The site on this target, a nucleotidyltransferase domain-containing protein from Thermoprotei, posed a mixed chemical problem. Its largely helical surface set aromatic and aliphatic side chains among lysines and acids, so a binder had to cover greasy patches while accommodating the charges beside them. All structures and outcomes here were computed, and none had experimental backing.

The target sequence: MYSAFKYYSKPKGEVVSKLEKALRHEKNILLAIVFGSFVEFNKYRDIDLAVYTLRKDLGYLAKLSAKLELELGIPVDVVPIDEAPVTLRYKILTKGTVILERAEGIFEALLSQTLDELYILEHS

The starting binder, a 116-residue nanobody: EVQLVESGGGLVQAGGSLRLFCAASGFILGNNLAAWLRQAPGKRREWVALILHNGRLLYADSVKDRFTISRDNAKNTVSLQMNSLKPEDTAIYFCAREIREPRFLWGQGTQVTVSS

This is the structural model for those sequences.
Amino acid sequence: MYSAFKYYSKPKGEVVSKLEKALRHEKNILLAIVFGSFVEFNKYRDIDLAVYTLRKDLGYLAKLSAKLELELGIPVDVVPIDEAPVTLRYKILTKGTVILERAEGIFEALLSQTLDELYILEHS
Amino acid sequence: EVQLVESGGGLVQAGGSLRLFCAASGFILGNNLAAWLRQAPGKRREWVALILHNGRLLYADSVKDRFTISRDNAKNTVSLQMNSLKPEDTAIYFCAREIREPRFLWGQGTQVTVSS
Repeated sequence: MYSAFKYYSKPKGEVVSKLEKALRHEKNILLAIVFGSFVEFNKYRDIDLAVYTLRKDLGYLAKLSAKLELELGIPVDVVPIDEAPVTLRYKILTKGTVILERAEGIFEALLSQTLDELYILEHS
Repeated sequence: EVQLVESGGGLVQAGGSLRLFCAASGFILGNNLAAWLRQAPGKRREWVALILHNGRLLYADSVKDRFTISRDNAKNTVSLQMNSLKPEDTAIYFCAREIREPRFLWGQGTQVTVSS
């Protein structure tokens, strides 16, 4: 009877700007990258947000997700980059949009580690 | 058959420059990720420079401001301009290109030797 695919189509630049501003207050977030349908398509159902954080406990990440959804009006799924499977990490780092980068070298280190892991898997 | 072929390596004095080239044959890679790696004798292979799909450039700290990676989609090539070369830059340099996420195609390597 009723297919409820709720999609959002706000201009992506507007969403990125709001998200970046909200994340500036999160001092534990050193790197933030949007990925998934938000990056790949003109319409999206949620925002997939990958973060590298000083705090990785599930309570913090769940509260962050809820806070960002409240501020944006769009569901935000928060993923810790360094705990993601290698193929997802590669996709996030190579195809995602970096929206916050507080510390020099973290993005490069994560990408280098990910590429090394993929090289080992391909040559095992 | 799809191949990557590196060229431009050789012997150079410290402070000198070299330009490496990586040509792809067999199909066009476009904006696919391109990278240069190097391996010195007795050391593990390390990433040197990358161009991501969106054009973002990344460099290892040891080569920042001295090396420049570039991609020429019309020629299906990637290059590495290496300036202010040091003996520590002596290595076999390998080109790598993403062909299908997350798979890479690798070149055979080209030797760069920097004498003091």

Numbering ran sequentially along each chain, without an antibody scheme. In the starting model, the binder's CDR2 lay by the target's Lys95 and Phe107, its CDR3 by Tyr90 and Lys95, and its framework along Leu115 and Tyr119. A script made every swap on the binder, always in the best design so far, called the template.

## Candidate 1: positions 53, 56 and 104

This candidate had serine in place of His53, tyrosine in place of Arg56 and lysine in place of Phe104. In CDR2, His53 had touched the target's Lys95, while Arg56 had formed a salt bridge with its Glu101 and leaned on its Phe107. Phe104, in CDR3, had met the target's Tyr90 and Leu115. Together the swaps greatly weakened the predicted interaction, leaving no reliable docking. Losing charge pairing and aromatic contact at once may have been too much, though no single swap could be blamed.

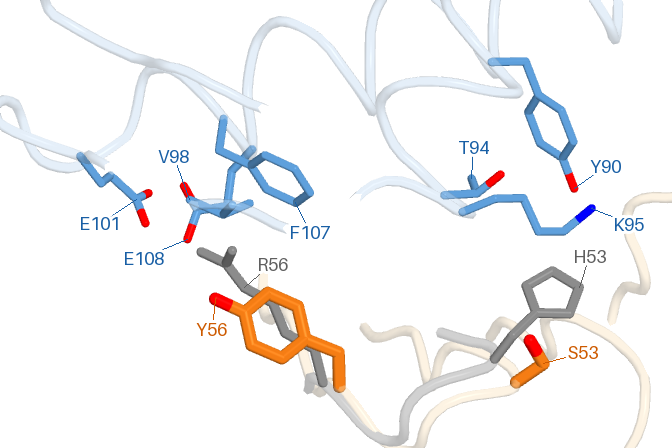
Positions 53 and 56 as serine and tyrosine, laid onto the earlier pose near the target's Lys95, Glu101 and Phe107, with old side chains gray, new ones orange and target residues blue. Here and below, any dashes link polar atoms that lie close in one sampled model; the text follows the consensus of the predictions, so the two can differ.

## Candidate 2: position 54

Next came serine in place of Asn54, a CDR2 residue without steady target contact. This binder was predicted to bind about as strongly as the template, which was kept. Serine also found no lasting partner, although the binder's Leu50 now touched the target's Leu115. Exchanging small polar residues outside the contact surface apparently mattered little.

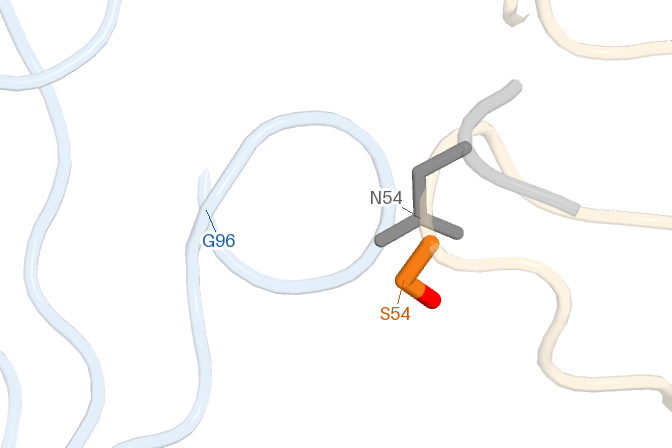
Serine in place of Asn54, with the target's Gly96.

## Candidate 3: position 53

Here the binder carried proline in place of His53, which had rested against the target's Lys95. Given this swap, it was expected to bind better, and it became the template. Proline kept the lysine contact, and the binder's Arg56 gained a salt bridge to the target's Glu108. Since proline restricts the backbone, it may have steadied CDR2 in a shape that presented the arginine well.

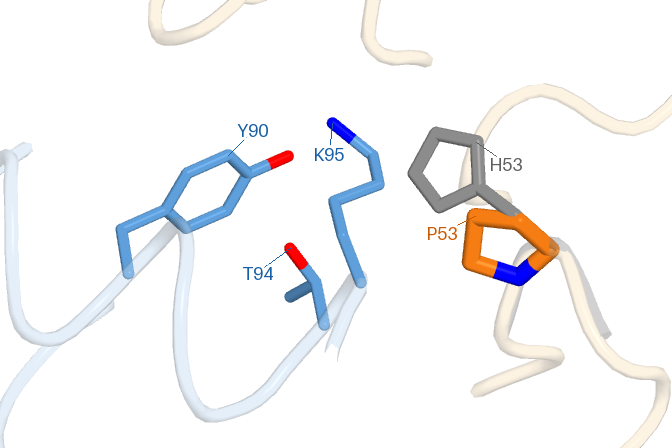
Proline in place of His53, near the target's Tyr90, Thr94 and Lys95.

## Candidate 4: positions 100, 101 and 103

CDR3 received serine in place of Arg100, aspartate in place of Glu101 and lysine in place of Arg103. Neither arginine had a steady partner; the glutamate had touched the target's Tyr90 and Lys91 and paired with its Lys95. Predicted affinity stood above the template's, and all three swaps were carried forward. Asp101 kept the Tyr90 contact and the salt bridge but let go of Lys91. Ser100 stayed free, and Lys103 grazed the target's Glu122. A shorter acid or less positive charge near the target's lysines might have helped, but the contributions were inseparable.

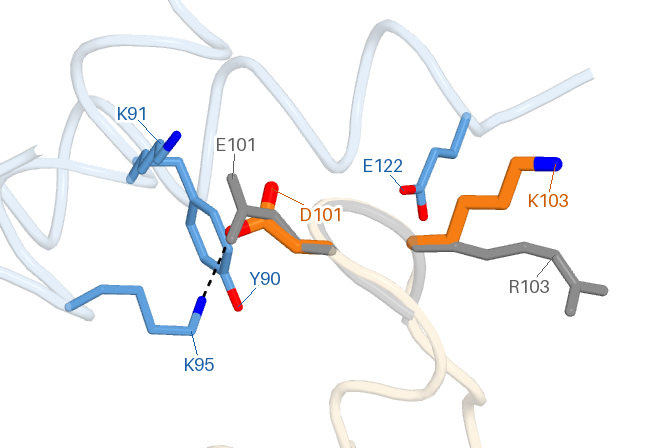
Aspartate in place of Glu101 and lysine in place of Arg103, with the target's Tyr90, Lys91, Lys95 and Glu122.

## Candidate 5: positions 53 and 104

This one combined threonine in place of Pro53 with tryptophan in place of Phe104. The proline had touched the target's Lys95, and the phenylalanine its Tyr90 and Leu115. The pair sharply weakened the modelled interaction. Thr53 held no steady contact, while Trp104 hydrogen-bonded to Tyr90 but left Leu115. The binder's Leu50 reached the target's Leu111, but Pro102 lost the target's Leu118 and Trp106 its hydrogen bond to Glu122. A looser CDR2 or an oversized ring could have been responsible.

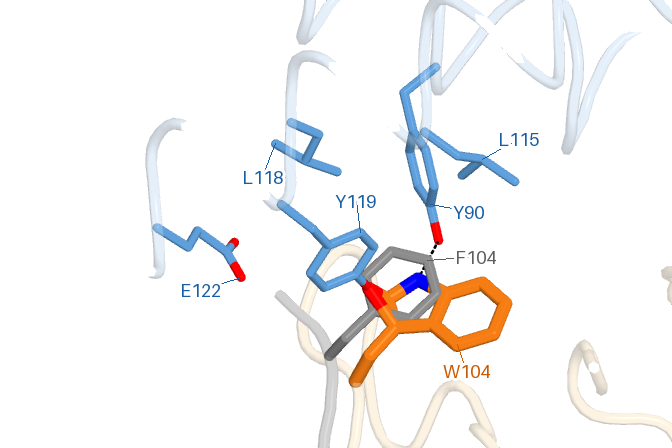
Tryptophan in place of Phe104, among the target's Tyr90, Leu115, Leu118 and Glu122.

## Candidate 6: position 98

The swap was phenylalanine in place of Glu98. This CDR3 glutamate had lain against the target's Tyr90, hydrogen-bonded to it and formed a salt bridge with its Lys95. The binder was predicted to bind far more weakly than the template, and could not be placed with confidence. A phenyl ring can make neither polar bond, which probably explained the loss.

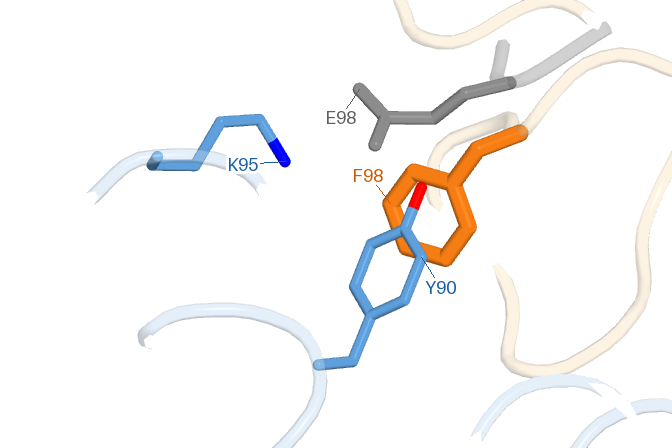
Phenylalanine in place of Glu98, laid onto the earlier pose by the target's Tyr90 and Lys95.

## Candidate 7: positions 56 and 102

Histidine in place of Arg56 came with tyrosine in place of Pro102. The arginine had bridged the target's Glu101 and Glu108 beside Phe107; the CDR3 proline had nestled against its Tyr90 and Leu118. With both swaps, the binder was expected to bind much worse, and no dependable complex emerged. Histidine is shorter and mostly neutral, while tyrosine adds bulk and frees the backbone, so either could have hurt.

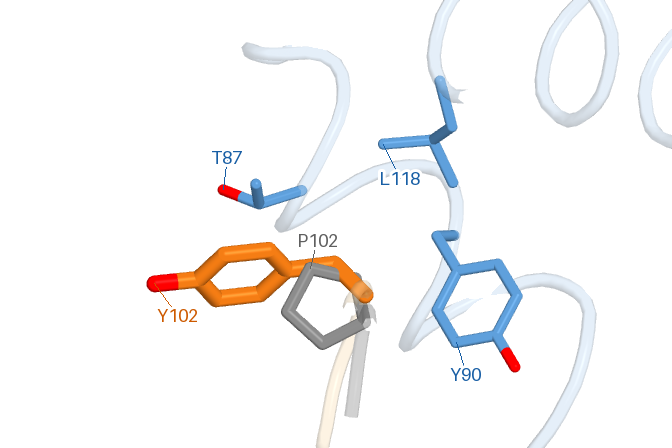
Tyrosine in place of Pro102, near the target's Thr87, Tyr90 and Leu118.

## Candidate 8: positions 58 and 103

This candidate had lysine in place of Leu58 and histidine in place of Lys103. The CDR2 leucine had covered the target's Phe107, Glu108 and Leu111, whereas Lys103 had only brushed its Glu122. Computed affinity fell far below the template's, and the binding geometry became uncertain. Putting a charge on a largely nonpolar patch seemed the likelier cause, even with an acid nearby, but it was not tested alone.

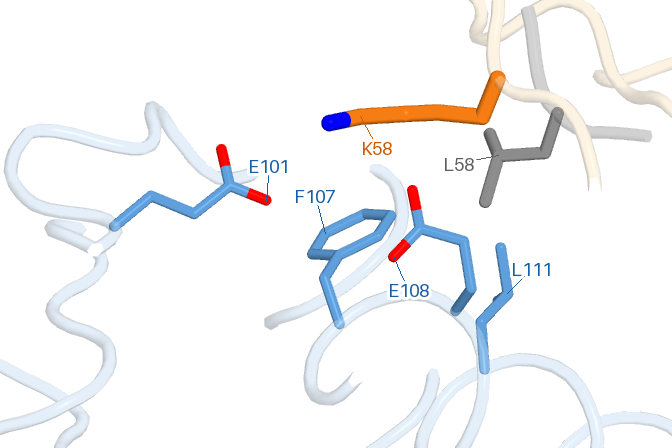
Lysine in place of Leu58, by the target's Phe107, Glu108 and Leu111.

## Candidate 9: position 104

The binder took arginine in place of Phe104, whose ring had sat against the target's Tyr90 and Leu115. This weakened the predicted interaction. Arg104 paired with the target's Glu122, and the binder shifted: its Ile99 and Ser100 met the target's Tyr90, and its Leu58 reached Ser112. Meanwhile, the binder's Arg45 lost the target's Tyr119, and Pro53 lost Lys95. The new salt bridge apparently did not repay the contacts given up.

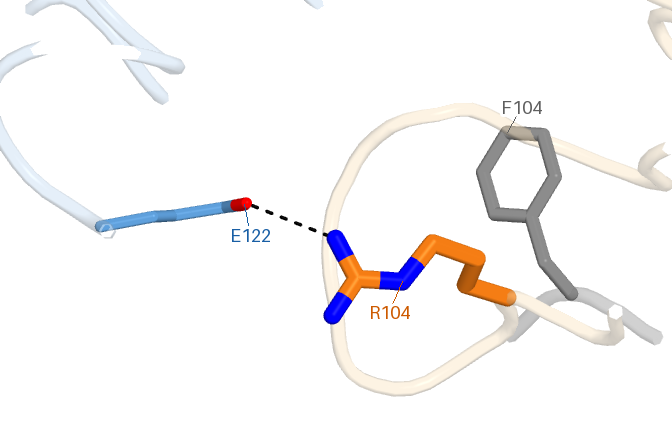
Arginine in place of Phe104 by the target's Glu122, with the old binder laid onto the new pose.

## Candidate 10: positions 52 and 103

Isoleucine in place of Leu52 accompanied valine in place of Lys103. The CDR2 leucine had touched the target's Phe107, and the lysine had skimmed its Glu122. This binder was predicted to bind more weakly than the template. Ile52 kept Phe107 and, like Pro53, gained the target's Thr94; Leu50 reached its Leu111, and Val103 still skimmed Glu122. These contacts did not explain the decline.

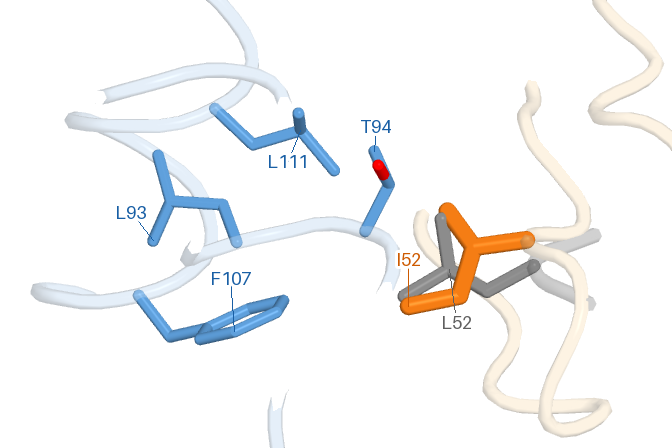
Isoleucine in place of Leu52, among the target's Leu93, Thr94, Phe107 and Leu111.

## Candidate 11: position 98

Here the swap was proline in place of Glu98, the polar partner of the target's Tyr90 and Lys95. So changed, the binder was expected to bind far worse, and its placement was unresolved. Proline might have distorted CDR3, but the missing carboxylate was the explanation it shared with phenylalanine.

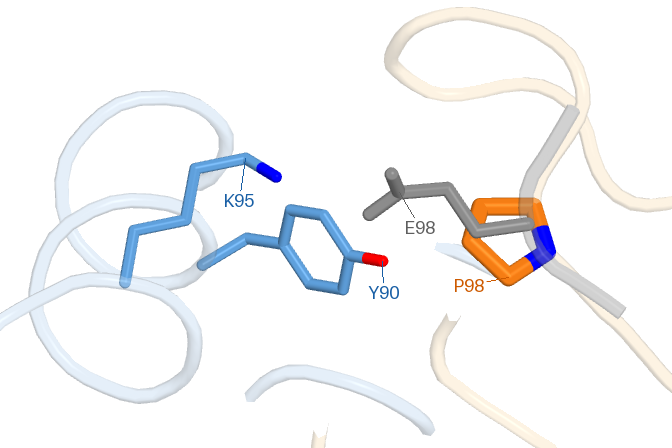
Proline in place of Glu98, with the target's Tyr90 and Lys95.

## Candidate 12: position 98

Isoleucine in place of Glu98 changed the same link to the target's Tyr90 and Lys95. Predicted affinity lay well below the template's, again without a trustworthy docking. An aliphatic chain could in principle lie against tyrosine, but would leave its hydroxyl and the lysine's charge unanswered.

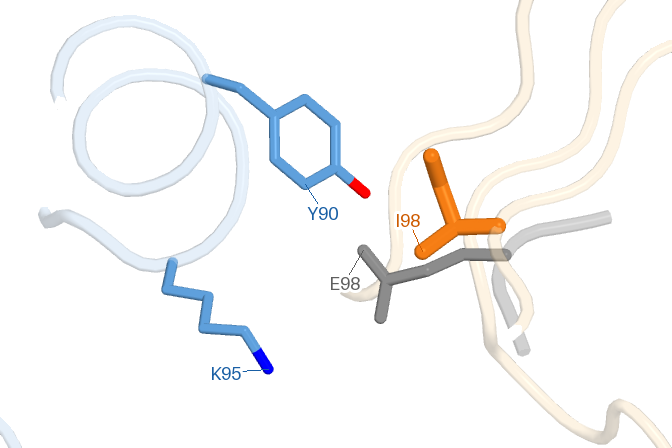
Isoleucine in place of Glu98, beside the target's Tyr90 and Lys95.

## Candidate 13: positions 53 and 56

CDR2 received valine in place of Pro53 and proline in place of Arg56. The original proline had met the target's Lys95, and the arginine its Glu101, Glu108 and Phe107. These swaps severely weakened the predicted interaction, and no convincing arrangement remained. Removing the positive charge and relocating a backbone restraint were both plausible causes.

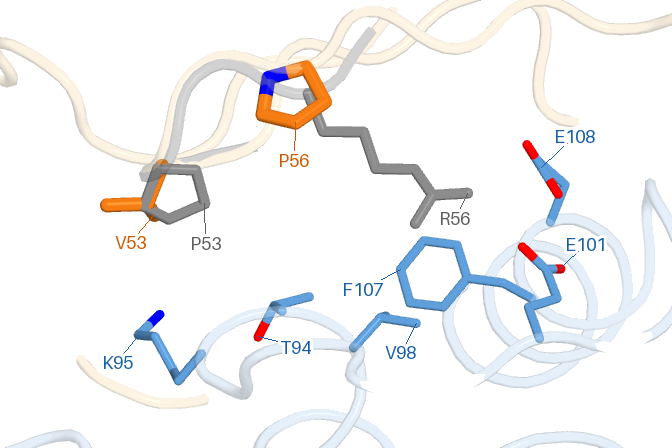
Valine in place of Pro53 and proline in place of Arg56, near the target's Lys95, Glu101, Phe107 and Glu108.

## Candidate 14: position 56

Tryptophan in place of Arg56 came alone, changing the residue that paired with the target's Glu101 and Glu108 and leaned on Phe107. This binder was computed to bind much more weakly than the template. Tryptophan touched the target's Val98 and retained none of the arginine's partners. The isolated swap suggested that a large flat side chain could not substitute for charge, consistent with the earlier combinations that removed Arg56.

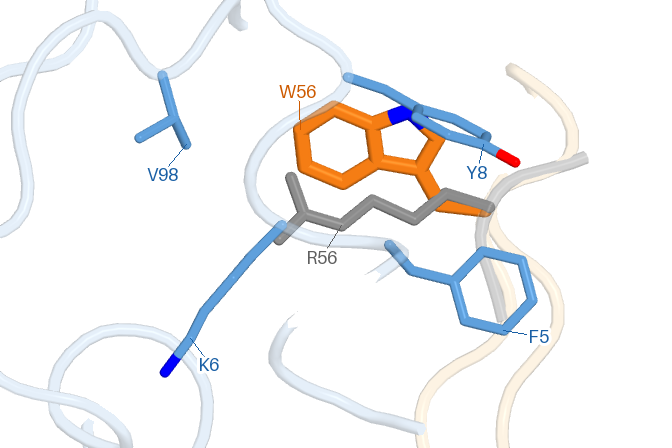
Tryptophan in place of Arg56 near the target's Phe5, Lys6, Tyr8 and Val98, with the old binder laid onto the new pose.

## Candidate 15: positions 28 and 58

This candidate carried asparagine in place of Ile28 and phenylalanine in place of Leu58. The CDR1 isoleucine had no steady partner; the leucine had touched the target's Phe107, Glu108 and Leu111. Given both, the binder was expected to bind better, and it became the template. Phe58 kept Glu108 and Leu111 and traded Phe107 for Ser112, while the binder's Trp106 lost its hydrogen bond to the target's Glu122. Asn28 remained out of contact. A broad nonpolar ring may have covered the helix better, though neither swap was tried separately.

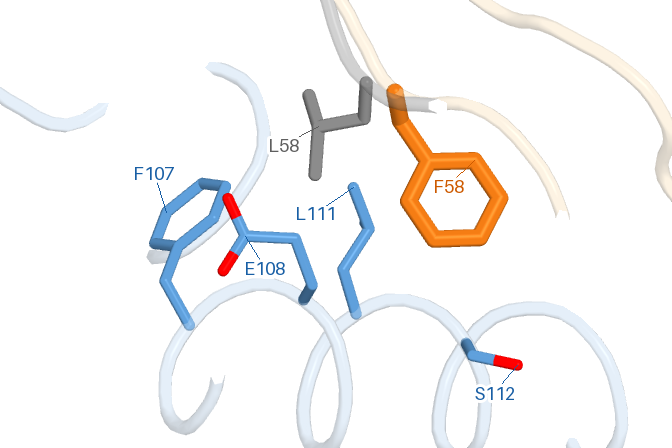
Phenylalanine in place of Leu58, with the target's Phe107, Glu108, Leu111 and Ser112.

## Candidate 16: positions 52, 56 and 104

The swaps were aspartate in place of Leu52, tyrosine in place of Arg56 and proline in place of Phe104. In this template, Leu52 touched the target's Thr94 and Phe107, Arg56 its Glu101, Glu108 and Phe107, and Phe104 its Tyr90. Modelled affinity stood far below the template's, with no credible docking. Losing the arginine might have sufficed, though an acid beside Phe107 and a missing ring could have added to the cost.

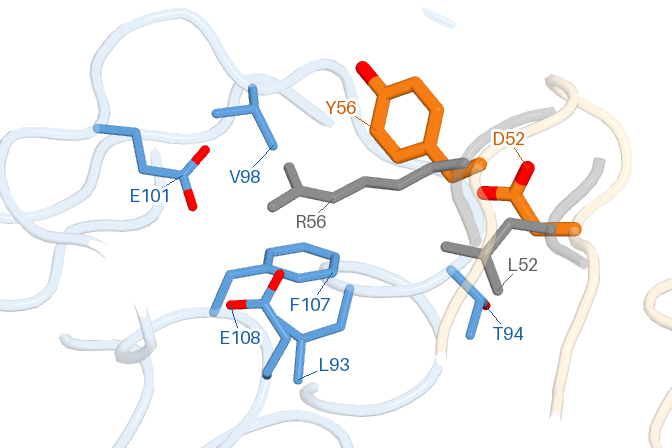
Aspartate in place of Leu52 and tyrosine in place of Arg56, laid onto the earlier pose near the target's Thr94, Glu101, Phe107 and Glu108.

## Candidate 17: position 98

The binder received tyrosine in place of Glu98, which still bonded to the target's Tyr90 and Lys95. The swap greatly weakened the predicted interaction and left the complex ill-defined. Tyrosine can hydrogen-bond, but its neutral hydroxyl on a bulky ring was apparently no substitute for a carboxylate.

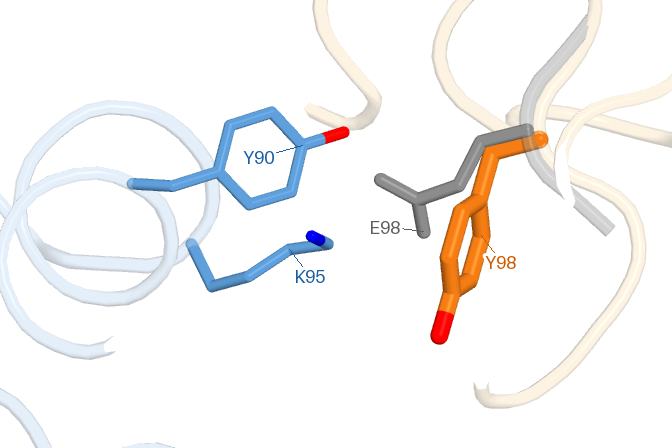
Tyrosine in place of Glu98, laid onto the earlier pose beside the target's Tyr90 and Lys95.

## Candidate 18: position 98

Leucine in place of Glu98 put a similarly sized side chain where the acid had engaged the target's Tyr90 and Lys95. This binder was predicted to bind far more weakly than the template, and had no settled position. That pointed to lost polar chemistry, more than excess bulk, as the common problem here.

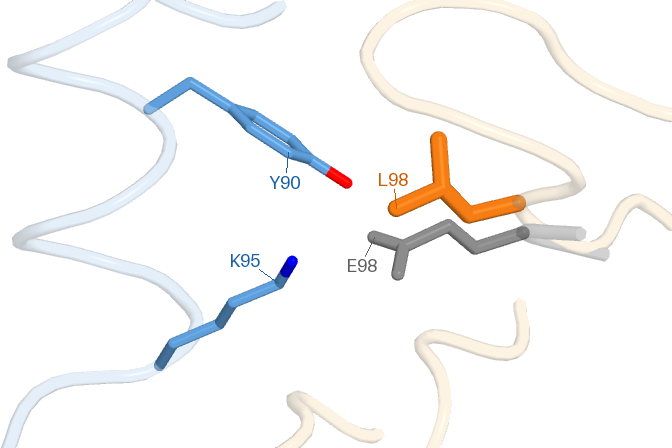
Leucine in place of Glu98, near the target's Tyr90 and Lys95.

## Candidate 19: positions 52 and 56

Glutamine in place of Leu52 came with serine in place of Arg56. Both old residues had touched the target's Phe107, with the leucine also meeting its Thr94 and the arginine its Glu101 and Glu108. With these swaps, the binder was expected to bind much worse, and the model could not place it reliably. Neutral polar residues probably supplied neither the nonpolar cover nor the countercharge, although their separate effects were unknown.

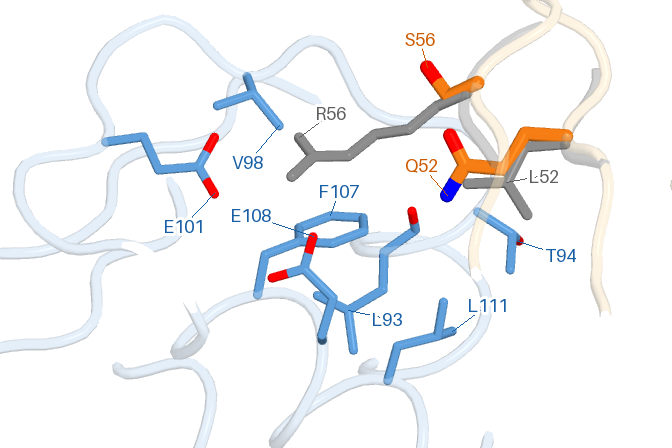
Glutamine in place of Leu52 and serine in place of Arg56, laid onto the earlier pose by the target's Thr94, Glu101, Phe107 and Glu108.

## The resulting design

Candidate 15 was the best overall, with a confidently modelled interface and far better predicted binding than the start. It carried Pro53 from candidate 3, Ser100, Asp101 and Lys103 from candidate 4, and its own Asn28 and Phe58.

Its sequence: EVQLVESGGGLVQAGGSLRLFCAASGFNLGNNLAAWLRQAPGKRREWVALILPNGRLFYADSVKDRFTISRDNAKNTVSLQMNSLKPEDTAIYFCAREISDPKFLWGQGTQVTVSS

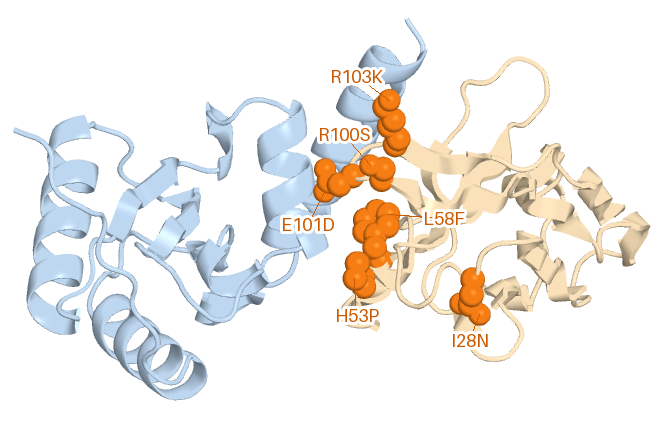
The whole final complex, with the target pale blue, the binder pale orange and side chains that differ from the start as orange spheres.

## What the target wanted

The predictions most clearly favored matched charges: glutamate at binder position 98 for the target's Tyr90 and Lys95, and arginine at 56 for its Glu101 and Glu108. Every replacement at either position fared far worse, although none firmly preserved the charge. An acid at binder position 101 also paired with Lys95.

Around these, the models favored proline at 53 and nonpolar cover: leucine at 52 against the target's Thr94 and Phe107, phenylalanine at 58 over its Leu111 and Ser112, and Pro102 and Phe104 against its Tyr90. Support for the choices at 52, 58 and 102 came only from combined swaps. The binder's framework residues Arg45, Trp47 and Trp106 lined the target's helix from Leu115 to His123, but went untested.

The predictions argued against neutral residues at 56 or 98, against giving up the ring at 104 for a new salt bridge and, more tentatively, against charged or polar residues at 52 and 58.